The target is 2,5-diamino-6-ribosylamino-4(3H)-pyrimidinone 5'-phosphate reductase from Rhizoctonia solani.

Target sequence: MSSASGPPEFLTSVISARDTAPRTIEQQKRARVTLTYAQSLDAKIAGAGGLPLTISCDESMVMTMRTMHQGILVGVQTVLNDDPQLNVRRLPPRDTPYPCPRPVILDSYLRTPPTCKLLQNFAAGNGLAPYIIYGMPLLDFGESKEIKRRKAVLEDAGAILITGFEQDGQIDLAGALRLLKHRGIHSVMVEGGQRVISSMLTGRHIDGSPLVDALIITVSPSLIGSDGVGVLQQGRKLPSLKHVQSEQFGTDTVIACRLAD

Starting binder sequence: MKIGYLDVYDSIEEAEKALREYLKNNEPADAVGLIVILEKSLADEAARRLKRVVREEYGENVRVLVQAQENPDNPGKIDIQVGRVRKERRR

Here is the predicted structure of the unmutated complex.
Amino acid sequence: MSSASGPPEFLTSVISARDTAPRTIEQQKRARVTLTYAQSLDAKIAGAGGLPLTISCDESMVMTMRTMHQGILVGVQTVLNDDPQLNVRRLPPRDTPYPCPRPVILDSYLRTPPTCKLLQNFAAGNGLAPYIIYGMPLLDFGESKEIKRRKAVLEDAGAILITGFEQDGQIDLAGALRLLKHRGIHSVMVEGGQRVISSMLTGRHIDGSPLVDALIITVSPSLIGSDGVGVLQQGRKLPSLKHVQSEQFGTDTVIACRLAD
Amino acid sequence: MKIGYLDVYDSIEEAEKALREYLKNNEPADAVGLIVILEKSLADEAARRLKRVVREEYGENVRVLVQAQENPDNPGKIDIQVGRVRKERRR
């Protein structure tokens, strides 16, 4: 049985209700997070060796969700693998323009190509300048000559670079969400890749609460098997989930949850 | 690794007070995240004062990174971040 509501109604009931909830002073210091991704019924997001799956979310769902967030966050590996546009397109016409979210790239070592679509779209007037959050060197003082060079190239291409905290090649996500709030990004949609999804699910803010405020998973009726790539890392304590809403869109089921302690 | 997260401050005095309170009342941190929004001309003074706070609380052999970063949303001003706070290893 297909869903009785469309993507805008589903997303409004999940995301807008979350956004109107009262926030503590500490919660006001960071961006809200919607984590979204598609998976197989056996919880795989990629095939063996990281090969892409043939599962997909409804395009209207993804594009509508993007209009509801001030930023869209991805890891640099997703930029390298997919060269995504992260914009809003192919929605029904309306009298006012759809809002254009700011791309945010987590990129410890500034590996983002200066020629990527995100930067080309900005140069063409078809998107906001990407924010790139890169690693403040926690073990070395100062930036290496190579990092200074990469920084200059990306700034010349129009990127806005933000210094985050880094350890072992990973940007600290709790800190990143505070930096984004400081830069006027109050809400962030996070789409993937595997490492970013896993870190978002397991990470905690300083007040002990989960990083993710809304989890929206598209479940395809498919099985990938044990060789597929899941989102969970061994040995990490996971938050509890509270079901918010589920609906069928085409052959897929979309499940929205809130994370609890 | 332990990262202490503080707030955004509009003055060096407020940042110093908050940083000192954090360092006194918590286990030693490897990094402390705070932002001070200042006129660009005050960056060197801010860095010296924030480093001094860390050294007064953690000792003279502490290595402190303070980084200034321009913020396009606040033209003519900079964000000051305090980074790594670590005691120097004995020789």

Every structure and every effect on binding described here comes from computation, not experiment.

In the first round, the D7Y mutant should bind less avidly than the starting design, which remains the working design. The binder's loop aspartate forms salt bridges with target K29 and R178. Tyrosine instead lies against target A174, R178 and I206, in a different pose. Its ring apparently does not make up for the lost charge pairing.

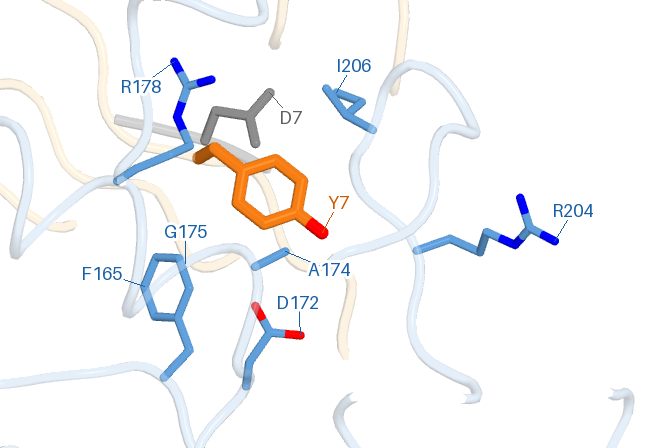
D7Y near target A174, R178 and I206, with the old binder laid onto the new pose, the old side chain gray, the new one orange and target residues blue. In every panel, a dashed line is a polar contact in that particular model; the description keeps to bonds found in a majority of the models.

The Q67E variant's affinity probably rises, and it becomes the working design. On the binder's third strand, glutamine rests against target M136 and T163. Glutamate gives up M136 but hydrogen-bonds to T163, plausibly because a carboxylate is a strong acceptor for a hydroxyl.

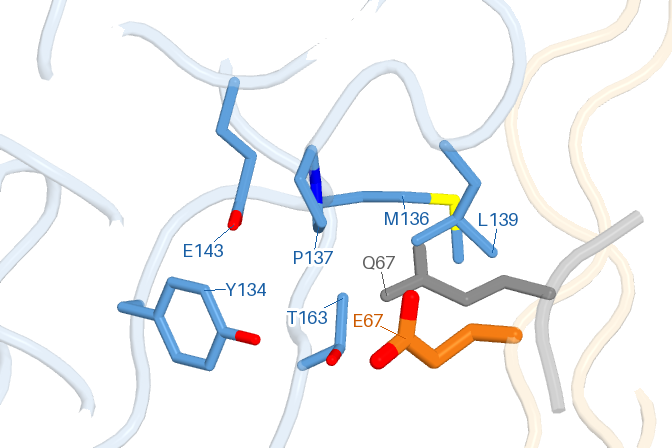
Q67E with target M136 and T163.

Applied to this binder, N71S is predicted to be detrimental and is dropped. The loop asparagine hydrogen-bonds to target H182 and touches R183, whereas serine, perhaps too short, makes no lasting contact. Binder E67 also loses its bond to target T163.

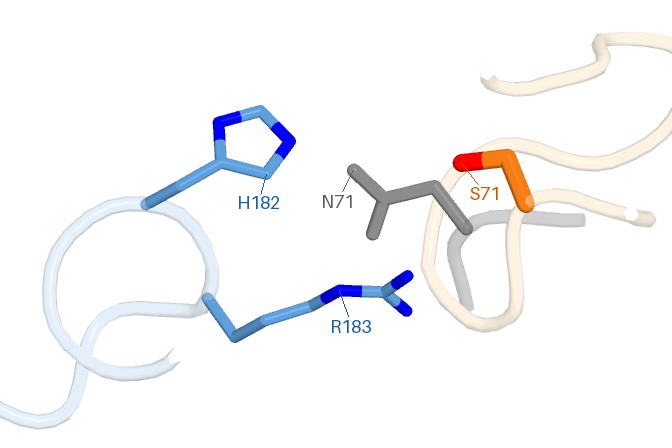
N71S with target H182 and R183.

Y5V+E67K is expected to produce much weaker binding and is discarded. Y5, on the binder's first strand, lies against target F165, G175, R178 and I206 and hydrogen-bonds to D172. Valine lacks both ring and hydroxyl, while lysine reverses the charge beside target T163. The variant has no reliable pose, and either mutation could be responsible.

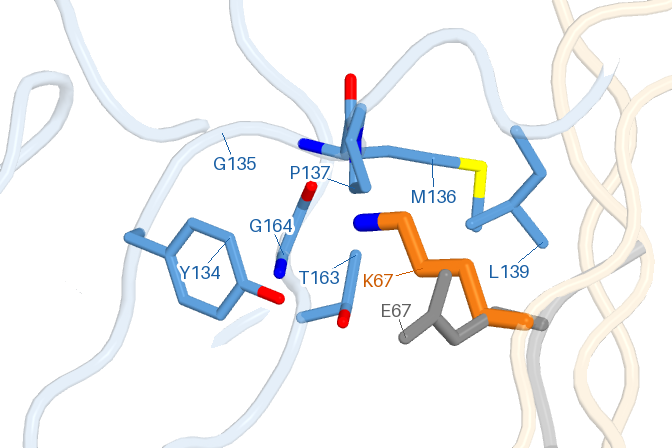
E67K near target M136 and T163, with the variant laid onto the earlier design's pose.

The M1W+R63K mutant should bind more avidly than the working design and replaces it. At the binder's N-terminus, methionine touches only target Q167. Tryptophan spreads across L138, F165, E166 and Q167 and hydrogen-bonds to the E166 backbone. Lysine on the third strand keeps arginine's contact with target F141. The pose also shifts, bringing binder A31 against target L138, so the gain cannot be assigned to one side chain.

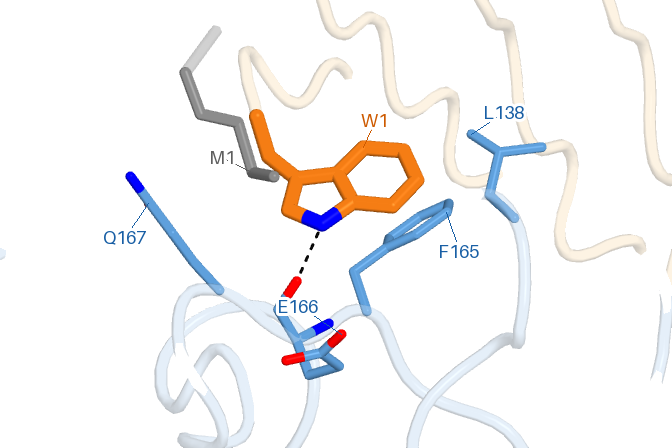
M1W with target L138, F165, E166 and Q167.

With P72L, affinity probably climbs above that of the working design, and the mutation is kept. The loop proline only grazes target H182. Leucine rests on target R183 and makes a backbone-to-backbone hydrogen bond with H182. Its binder neighbor D73 also bonds to the H182 backbone and forms a salt bridge with target K181. Removing proline frees an amide NH and relaxes the chain, which may let the loop settle against this helix end.

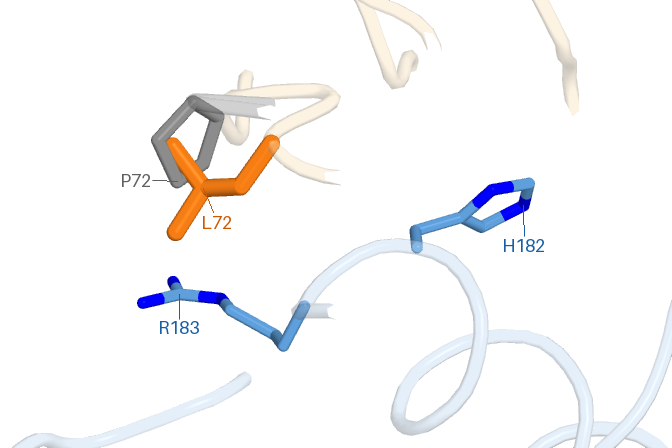
P72L with target H182 and R183.

V8M is predicted to be roughly neutral and is not adopted. Neither valine nor the longer methionine at this binder loop position stays in contact with the target.

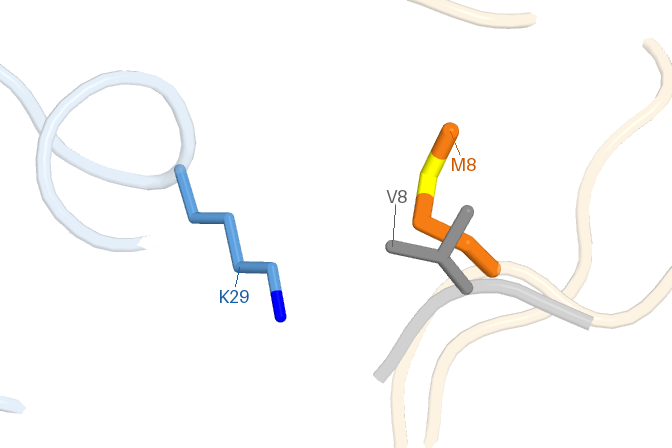
V8M with target K29.

V8L likewise leaves modelled binding about the same, so valine stays. Leucine merely brushes target K29, suggesting that a larger hydrophobic side chain has little to gain here.

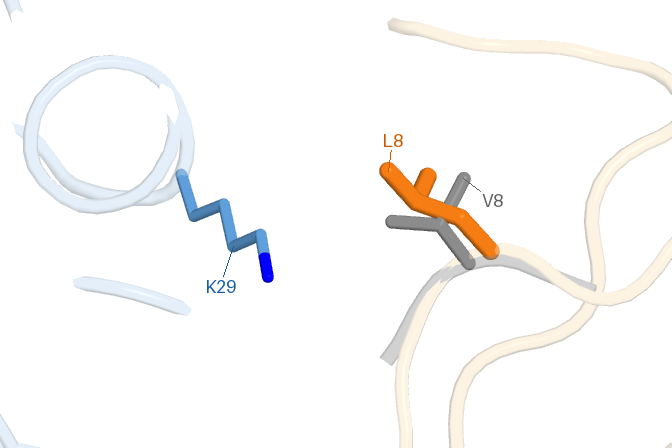
V8L with target K29.

The I3V+I37A mutant should bind far less avidly than the working design and is set aside. On the binder's first strand, I3 touches target F165 and D172, but valine reaches only F165. On the second, I37 sits against target L179 and H182, and alanine loses both. Trimming these side chains probably loosens the fit, though their separate costs are unknown.

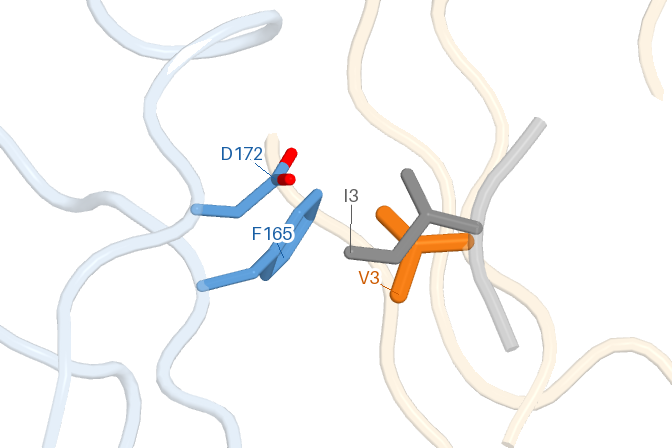
I3V with target F165 and D172.

The W1M+E70P variant's affinity probably exceeds that of the working design, and both mutations are carried forward. Tryptophan by now lies on target M136 and F165. The restored methionine covers L138, F165 and Q167, with a hydrogen bond from its backbone to Q167. In the binder's loop, E70 hardly reaches target H182, while proline rests on R183 and may stiffen the turn. Target R178 also changes its salt-bridge partner from binder D7 to D79. Neither mutation can be credited alone, but tryptophan is evidently dispensable.

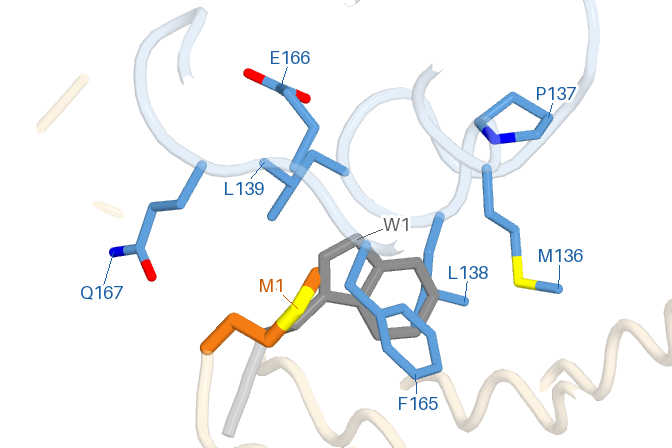
W1M with target M136, L138, F165 and Q167.

I37K is predicted to be strongly detrimental and is rejected. Lysine still touches target H182, as isoleucine does, but the pose shifts. Binder I35 leaves target G164 and F165, and binder K63 leaves F141. A flexible, charged side chain seems a poor substitute for a branched hydrocarbon against this helix.

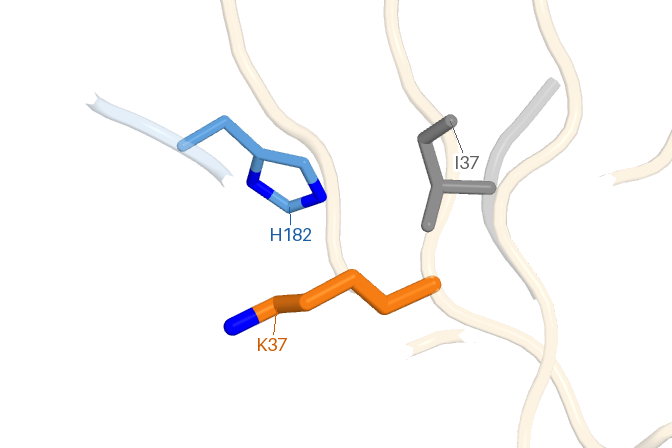
I37K with target H182, the old binder laid onto the new pose.

Q69Y is expected to give much weaker binding, and glutamine is retained. From the binder's third strand, its amide hydrogen-bonds to the backbone of target T163 and to R183. Tyrosine is bulkier and probably cannot reproduce that bridge, although the variant yields no dependable pose to inspect.

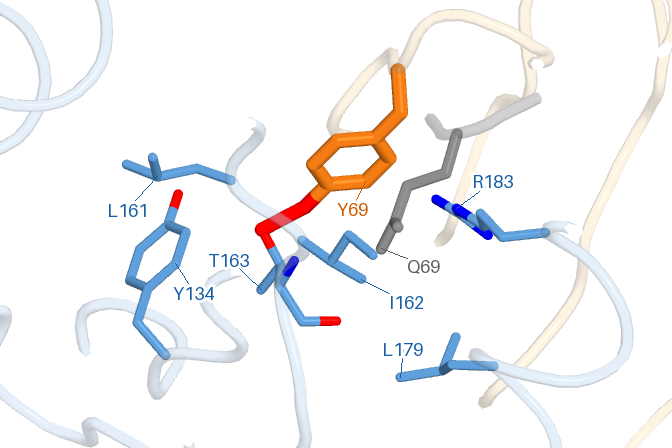
Q69Y with target I162, T163, L179 and R183.

The L65I+E67P mutant should bind less avidly than the working design and goes no further. Binder L65 spans target M136, P137 and L138, whereas isoleucine misses P137. Proline keeps glutamate's contacts with target M136 and T163, but it generally fits poorly in a strand. Either the reduced coverage or a distorted third strand could explain the loss.

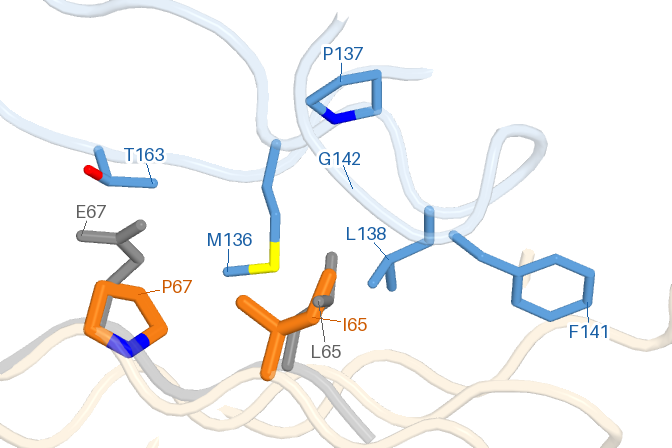
L65I+E67P with target M136, P137, L138 and T163.

The A31S variant's affinity probably sinks far below that of the working design, so alanine stays. On the binder's second strand, its methyl group meets target L138 and F141. Serine ends up against F165 in a shifted pose, and binder M1 loses its contact with target F165 and its bond to Q167. The likely cause is that a hydroxyl is costly to bury among nonpolar side chains.

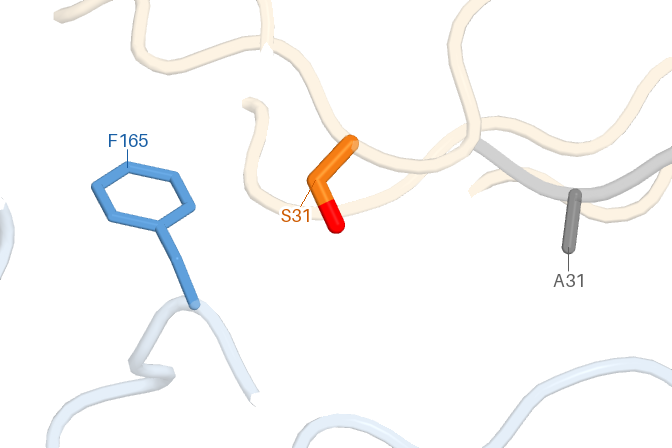
A31S with target F165, the old binder laid onto the new pose.

L72E is predicted to be about neutral and is not taken up. Glutamate preserves leucine's backbone bond to target H182 and its contact with R183, and adds a salt bridge to R183. Elsewhere, binder D7 regains target R178 while D79 loses its bonds to R178 and H182. These exchanges may cancel, and the result fits the idea that the backbone matters most at position 72.

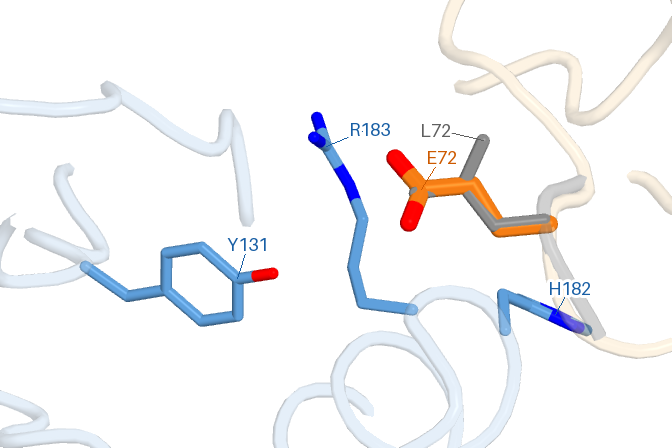
L72E with target H182 and R183.

Q69I+V82I produces much weaker binding in the model and is discarded. Isoleucine at binder position 69 has no polar group for target T163 or R183, while V82, on the fourth strand, scarcely meets target F165 to begin with. No trustworthy pose emerges. The similar result with Q69Y points toward loss of the glutamine, though V82I may contribute.

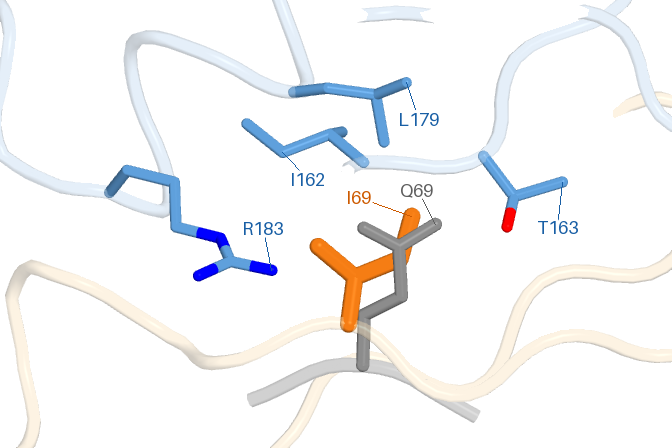
Q69I near target T163 and R183, with the variant laid onto the earlier design's pose.

The K87R mutant should bind about as well as the working design, which stands. The binder's loop lysine leans on target F141, and arginine makes no persistent contact. Binder D79 also loses its salt bridge to target R178. The contacts do not explain why these losses cost so little.

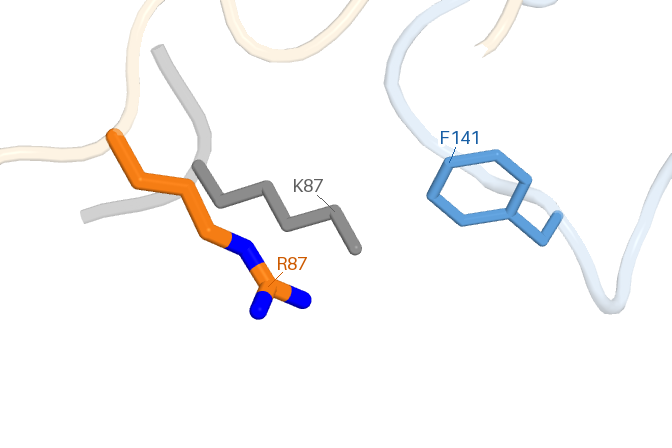
K87R with target F141.

The best design overall is the one reached with W1M+E70P. It differs from the start by R63K+Q67E+E70P+P72L and is predicted to bind far better, with a confidently modelled interface.

Final binder sequence: MKIGYLDVYDSIEEAEKALREYLKNNEPADAVGLIVILEKSLADEAARRLKRVVREEYGENVKVLVEAQPNLDNPGKIDIQVGRVRKERRR

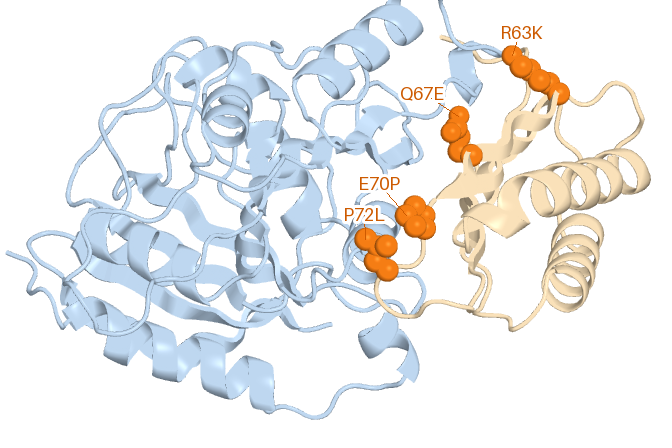
The final complex, with the target pale blue, the binder pale orange and the side chains that differ from the start as orange spheres.

The predictions favor a binder that covers the target's nonpolar residues M136, L138, F141 and F165 with closely fitting side chains. Alanine suits binder position 31, supported by M1, I3, I35 and L65, and isoleucine suits position 37, against target H182. Binder Y5 lies along the target helix at G175 and R178 and offers its hydroxyl to D172, although its contribution is never isolated.

Among polar contacts, the predictions favor glutamine at binder position 69, bridging target T163 and R183, and glutamate at 67, beside T163. Aspartates at binder positions 7, 73 and 79 meet target K29, K181 and R178, respectively. The binder loop facing target H182 and R183 does best with asparagine kept at 71 and a backbone free to hydrogen-bond at 72, where leucine and glutamate both serve.

The substitutions tried at binder positions 8 and 87 offer no predicted gain. Those to avoid are a hydroxyl at 31, a positive charge at 37, tyrosine at 7 or 69 and serine at 71. Paired mutations also argue, less directly, against shortening the side chains at 3, 5 and 37 or placing lysine or proline at 67.